Q: The target is a gamma-glutamylcyclotransferase family protein from Myxococcota, or possibly one domain of it: MTGQKNAPTRRTASRSNPRAREVEPHTRVFVYGTLLAGERNHHLLEGARLVLEARTQPTFTLYDFGGFPGMVPGGDHAVPGEVYEVDEPALAAMDRLEGHPRFYQRTSIGLEDGTTVQAYVLRPDQVSHLPIIPSGSWRARYKGTPP

The starting design is a 94-residue minibinder: MLPELFVPLFFEREDFSDEEEVLREVERQIREIIREEGDSEEIEFAVLLKVGGKWYPVVKDSDPFSLEEIKRMVREGLRRVLAAAEEEERRREQ

This is the structural model for those sequences.
Amino acid sequence: MTGQKNAPTRRTASRSNPRAREVEPHTRVFVYGTLLAGERNHHLLEGARLVLEARTQPTFTLYDFGGFPGMVPGGDHAVPGEVYEVDEPALAAMDRLEGHPRFYQRTSIGLEDGTTVQAYVLRPDQVSHLPIIPSGSWRARYKGTPP
Amino acid sequence: MLPELFVPLFFEREDFSDEEEVLREVERQIREIIREEGDSEEIEFAVLLKVGGKWYPVVKDSDPFSLEEIKRMVREGLRRVLAAAEEEERRREQ
């Protein structure tokens, strides 16, 4: 049975180690779809710091699942989005939402400014049957649609 | 202030013998989530099915509906997706 529940994970109580003064790691994640500010899943990022608004390198294609997008390596889209600093619990919640690694793969990508961040991407073979979002932008997904 | 919960569910067609078995498992998982989290009208579901290596949205976004409405959407979505997947397979074989 491969169908799995993707219910939100309750945070477990953390256990401090008095011998370790570990700083909780933060990850920079680029979001470009339903996690964007003003989109329906943004609440998962309410505690995270917005680092910058950015575009990817112009080497992607954005596909439309009808209610959320999928970004795929290859093509000429510079996909606009937002970069957040997230802690481990927030990252785990995002991984669950995105079905990582079964659905989206979280991996390193390049932004236009040359920096590298984590993002949720799909492989071309997984989505080649879906429509492309011509603008390369989830927020601008209705631009370029014929009347 | 009511929490808004979005739950994507992922299924692979090849793990089931027929589409009715897929439907039953989707319904079982949705019932479990509703039982654990409360009223279904506060939960949005997305249902994705992998067929032939490709992901298809069976339910892209459900507004908070009754369980019966969600079940109807899943049935309709499965029919649509499996037809689309079969057409895609036929095109690839030509």

Where does it sit?

A: Its strands cover the target's hydrophobic Phe65, Phe68, Leu97 and Phe103, bordered by target loops carrying Arg40, Arg102 and His129. All structures and outcomes here are computed rather than measured, with binding judged from each mutant's predicted interface.

Q: Binder Phe11 only grazes target Arg102. Is Phe11→Val better, worse or a tie?

A: Worse, by prediction. Valine has no steady target contact, and binder Lys54 loses hydrogen bonds to target Asp125 and Ser128, so the cost may be indirect.

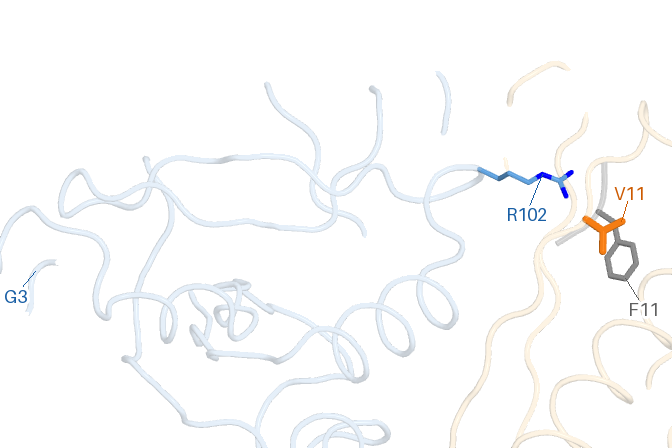
Phe11→Val, with the old side chain gray, the new one orange, and target Gly3 and Arg102 blue. Dashes in these pictures mark polar contacts in a single prediction; the text follows the consensus of the predictions, so the two can differ.

Q: Binder Phe6 rests against target Arg40 and Asn41. Would Phe6→Leu be a gain or a loss?

A: A predicted gain, and it is kept. Leucine contacts target Arg40 and Gly67, and its backbone hydrogen-bonds to Asn41. The smaller side chain probably lets the strand settle closer.

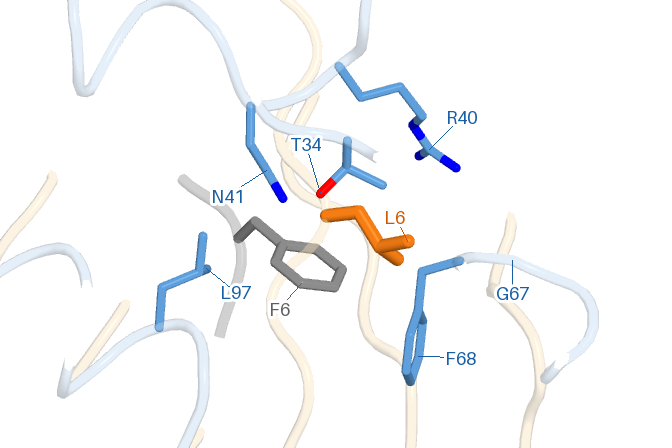
Phe6→Leu among target Arg40, Asn41, Gly67 and Phe68.

Q: Binder Leu5, in a loop, now touches target His43. If built, would Leu5→Pro beat the best design so far?

A: Most likely, the predictions say, so it carries forward. Proline keeps that contact, while binder Pro3 and the Glu4 backbone engage target Arg40. Its rigidity may steady the loop.

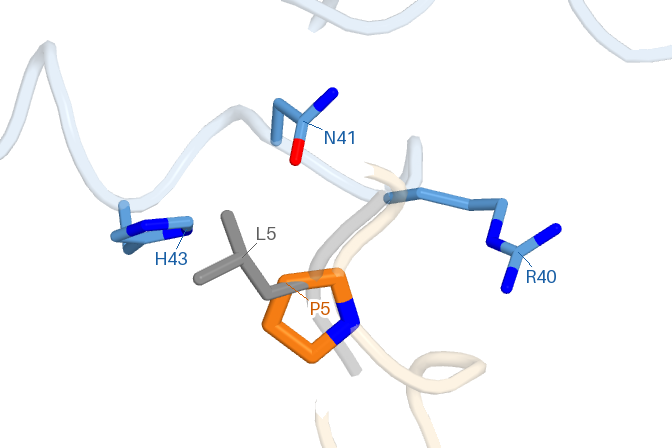
Leu5→Pro beside target Arg40, Asn41 and His43.

Q: Binder Pro5, Glu12 and Lys60 touch target His43, Arg102 and Gly66, respectively. Does Pro5→Ala + Glu12→Pro + Lys60→Arg disrupt association?

A: Yes, modelled association suffers badly. Packing against target His43 disappears and Arg102 is only brushed, though the Gly66 contact survives. A looser loop or a proline within the first strand could be responsible.

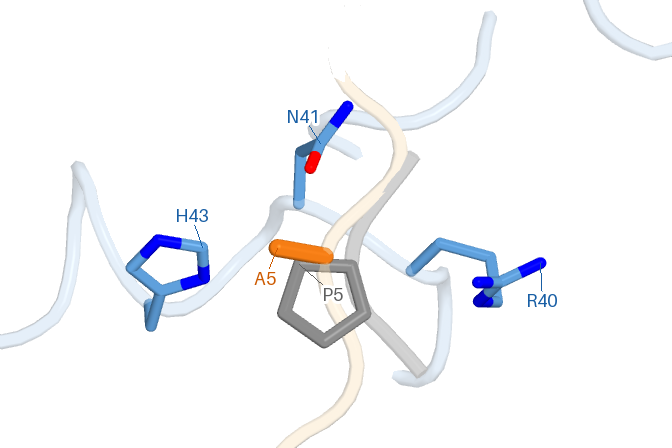
Pro5→Ala beside target Arg40, Asn41 and His43.

Q: Binder Leu6 engages target Arg40, Asn41 and Gly67. Does the Leu6→Tyr mutant bind less well?

A: Yes, far less well in the prediction. Tyrosine touches target Arg40 and Asn41 but loses the backbone hydrogen bond, and binder Glu4, Pro5 and Pro8 shed contacts. The ring seems too bulky.

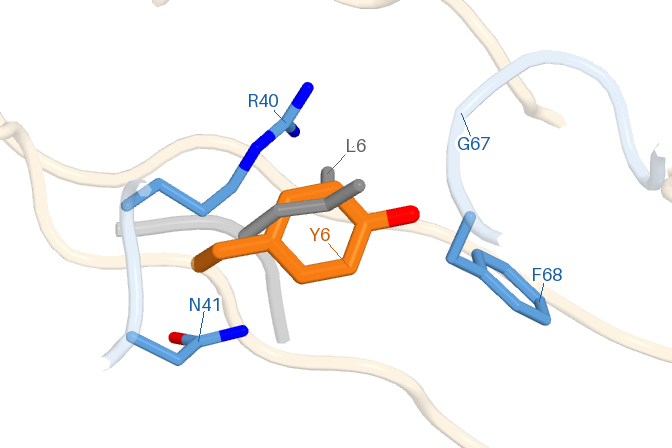
Leu6→Tyr among target Arg40, Asn41, Gly67 and Phe68.

Q: Binder Pro57, in the third strand, lies against target Phe65 and Leu130. How would you tag Pro57→Leu?

A: Far worse, as computed. Leucine meets target Gly66 and Phe68 instead, and binder Leu6 and Pro8 lose contacts with that same loop. The longer side chain may crowd them out.

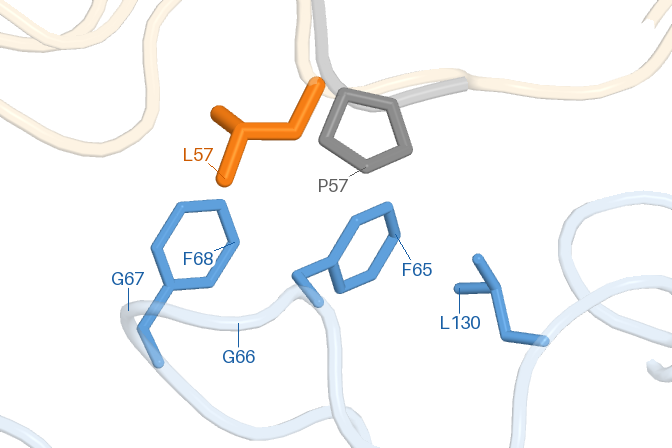
Pro57→Leu near target Phe65, Gly66, Phe68 and Leu130.

Q: Binder Leu6 still holds target Arg40, Asn41 and Gly67. Is the reversal, Leu6→Phe, a gain or a loss?

A: A large predicted loss. The ring meets target Arg40 and Phe68, but the Asn41 hydrogen bond goes, and binder Pro3 and Glu4 lose their contacts with Arg40. Aromatic bulk again looks unsuitable.

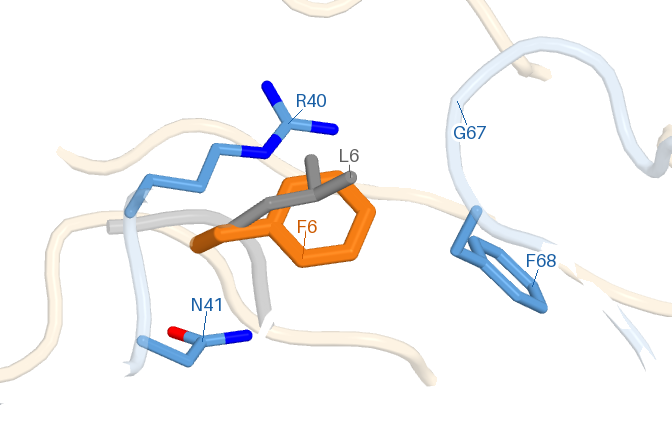
Leu6→Phe among target Arg40, Asn41, Gly67 and Phe68.

Q: Binder Phe11 still just brushes target Arg102. Would Phe11→Leu, once built, beat the best design so far?

A: Probably not; they are predicted to be even, so phenylalanine stays. Leucine makes the same faint contact and may preserve the strand's surroundings better than the shorter valine.

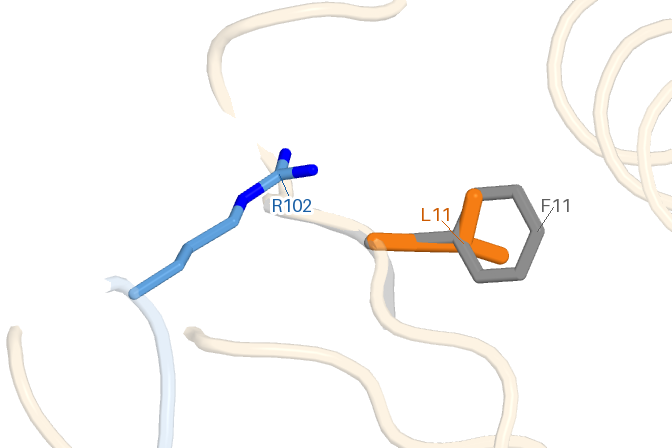
Phe11→Leu near target Arg102.

Q: Binder Pro3 leans on target Arg40. Does Pro3→Glu disrupt association?

A: No, modelled association is about unchanged, and proline stays. Glutamate adds a salt bridge to that arginine, perhaps offset by binder Pro57 leaving target Phe65 and Leu130.

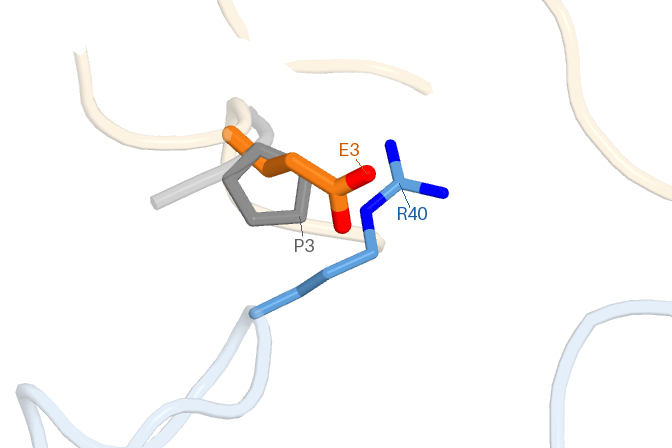
Pro3→Glu beside target Arg40.

Q: Binder Glu42 has no steady target contact, Glu44 salt-bridges target Arg40, and Tyr56 touches target His129. Does Glu42→Asn + Glu44→Arg + Tyr56→Trp bind less well?

A: No, it is predicted to bind better, and all three are kept. Binder Asn42 remains unengaged, Arg44 puts positive charge near target Arg40, and Trp56 rests on target His129. The broader ring might help, but the contacts don't explain the gain, and no substitution is isolated.

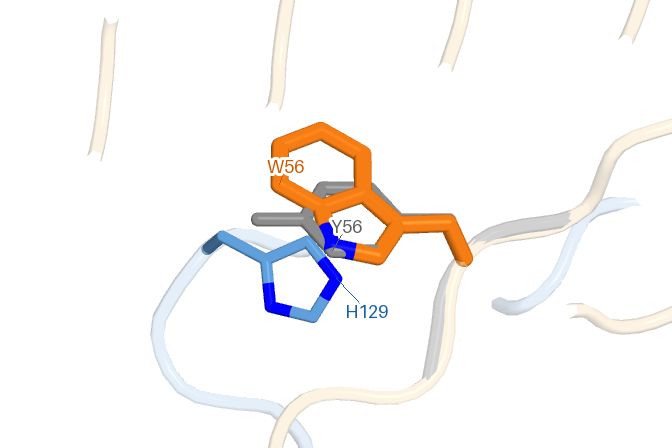
Tyr56→Trp beside target His129.

Q: Binder Val7 grazes target Leu97, Pro8 sits against target Phe68 and Leu97, and Phe11 grazes target Arg102. Is Val7→Arg + Pro8→Lys + Phe11→Leu better, worse or a tie?

A: Worse, by prediction. Binder Lys8 trades target Leu97 for a salt bridge with Glu98, while binder Arg7 and Leu11 make only faint contact. These contacts don't identify the cause.

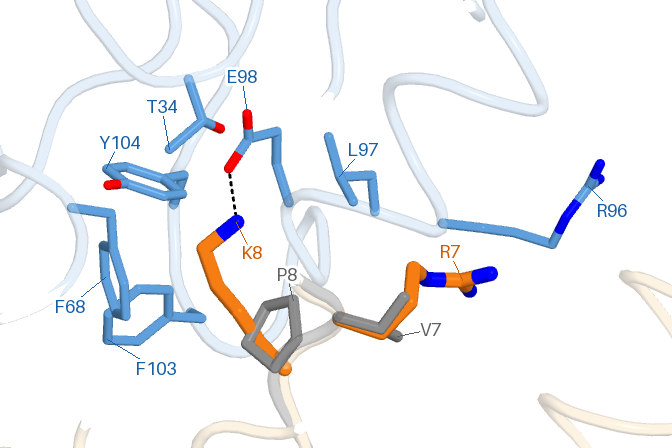
Val7→Arg + Pro8→Lys near target Phe68, Leu97 and Glu98.

Q: With binder Leu6 against target Arg40 and Gly67 and bonded to Asn41, would Leu6→Asn be a gain or a loss?

A: A large computed loss. Asparagine only skims the target, and binder Glu4, Pro8 and Phe10 lose contacts. It is near leucine in size, so hydrophobic character probably matters too.

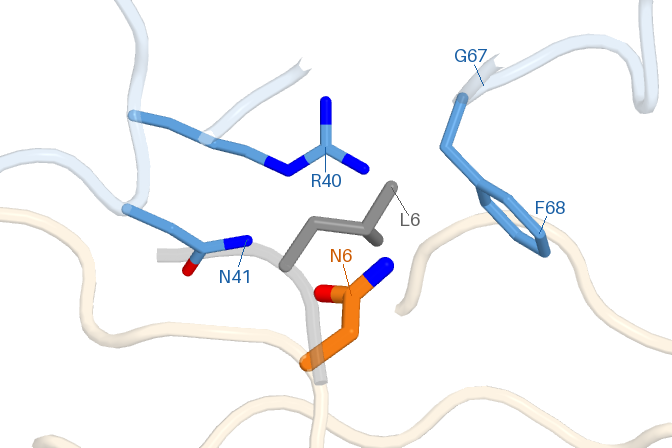
Leu6→Asn among target Arg40, Asn41, Gly67 and Phe68.

Q: Binder Pro8 touches target Phe68 and Leu97. Would a mutant with Pro8→Lys alone beat the best design so far?

A: Probably not; a tie is expected, and proline stays. Lysine keeps target Phe68, and its salt bridge with Glu98 may compensate for the lost Leu97 packing.

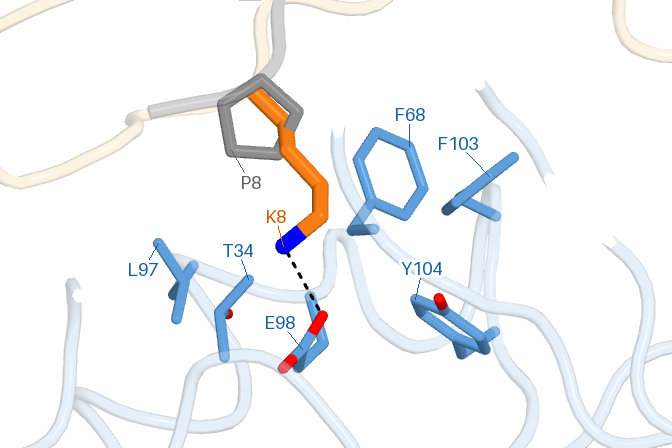
Pro8→Lys near target Phe68, Leu97 and Glu98.

Q: Binder Phe11 hardly reaches target Arg102. Does Phe11→Leu alone disrupt association in the current design?

A: No, predicted association holds about level, and phenylalanine stays. Leucine is similarly peripheral, while binder Trp55 picks up target Arg102. Since Pro8→Lys also ties, their earlier joint loss with Val7→Arg probably reflects that substitution or the combination.

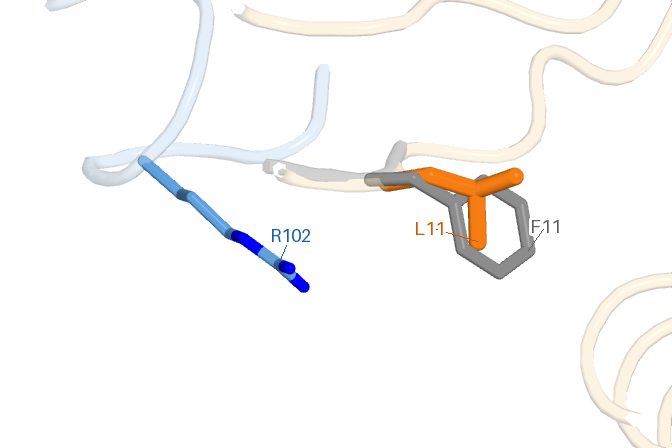
Phe11→Leu beside target Arg102.

Q: Binder Gly53, in a loop, lightly touches target Asp125 and Gln126. Does Gly53→Lys bind less well?

A: No, about as well in the model, and glycine stays. Lysine salt-bridges target Asp125, but binder Lys54 loses its hydrogen bond to that residue's backbone and its contact with target Gln126. The changes plausibly cancel.

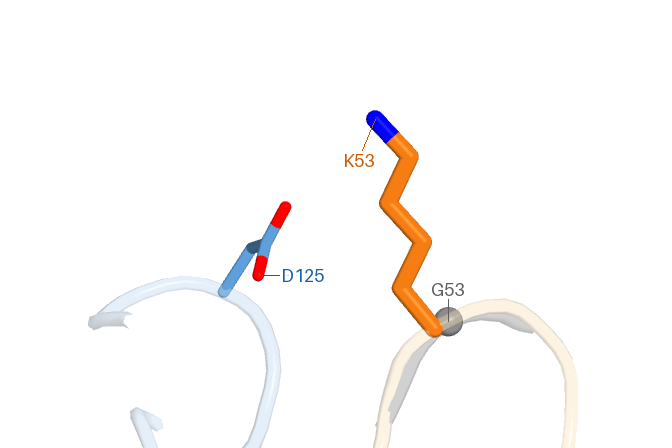
Gly53→Lys beside target Asp125.

Q: Binder Phe10 covers target Glu98, Gly99 and Phe103. Binder Gly53 skims target Asp125 and Gln126, which binder Lys54 engages along with Ser128 and His129. How would you tag Phe10→Lys + Gly53→Asn + Lys54→Thr?

A: Worse, as predicted. Binder Lys10 hydrogen-bonds to the target's Leu97 backbone, and binder Asn53 and Thr54 to target Asp125, but contacts with target Glu98, Gln126 and Ser128 go. Losing the aromatic ring or the lysine's reach could matter; their effects aren't separated.

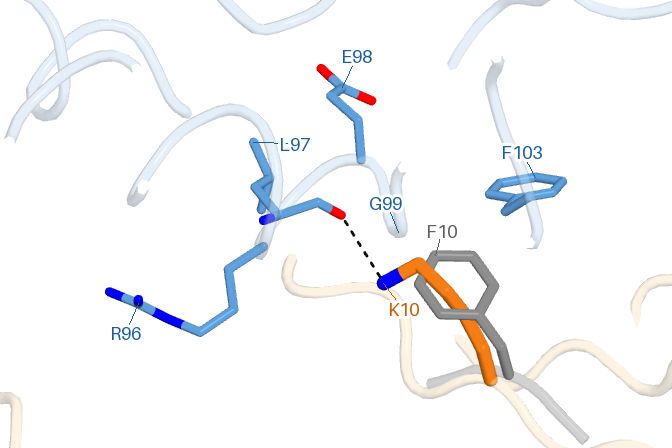
Phe10→Lys near target Leu97, Glu98, Gly99 and Phe103.

Q: Given binder Gly53's faint contact with target Asp125 and Gln126, would Gly53→Gln be a gain or a loss?

A: Neither one, by prediction, so glycine stays. Glutamine hydrogen-bonds to target Arg123 and touches Asp125, while binder Lys54 and Pro8 give up contacts. It looks like another even trade.

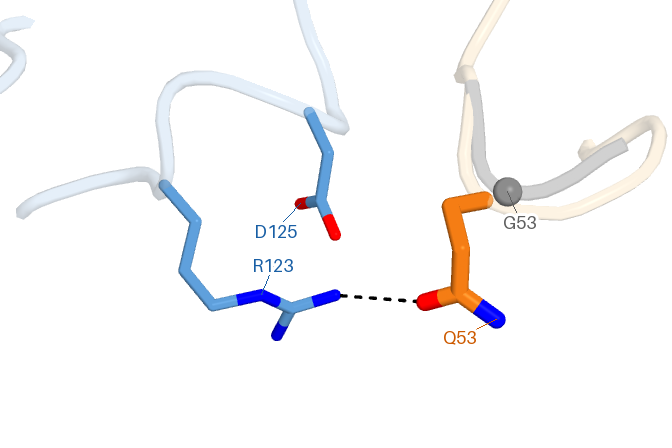
Gly53→Gln beside target Arg123 and Asp125.

Q: Which design is best overall?

A: The one carrying Leu5→Pro + Phe6→Leu + Glu42→Asn + Glu44→Arg + Tyr56→Trp. Its interface is confidently modelled, and it is predicted to bind far better than the start: MLPEPLVPLFFEREDFSDEEEVLREVERQIREIIREEGDSENIRFAVLLKVGGKWWPVVKDSDPFSLEEIKRMVREGLRRVLAAAEEEERRREQ

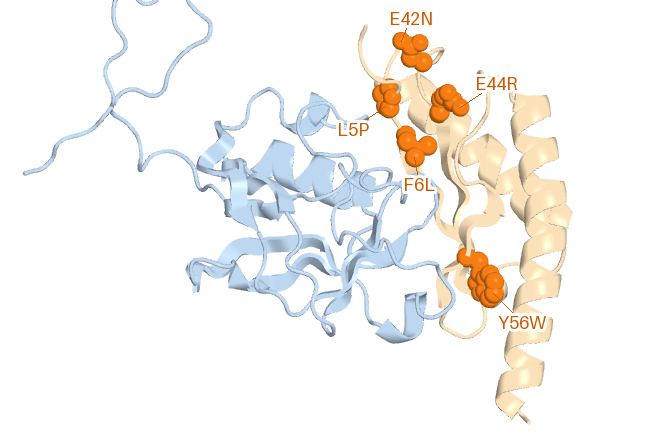
The final complex, with the target pale blue, the binder pale orange and the substituted side chains as orange spheres.

Q: What does this target want from a binder?

A: The predictions favor a rigid Pro5 and a medium-sized, hydrophobic Leu6 on the binder, with backbone hydrogen bonds to target Arg40 and Asn41. Binder Pro8, Phe10, Leu48, Trp55 and a compact Pro57 cover the hydrophobic patch, though Leu48 and Trp55 are never varied. At the edge, the binder's long, polar Lys54 reaches target Asp125 and Ser128, and its aromatic Trp56 meets target His129.

They disfavor aromatic rings or asparagine at binder position 6, leucine at 57 and valine at 11. New salt bridges from binder positions 3, 8 and 53 are tolerated, but each comes with other contacts lost and brings no predicted gain.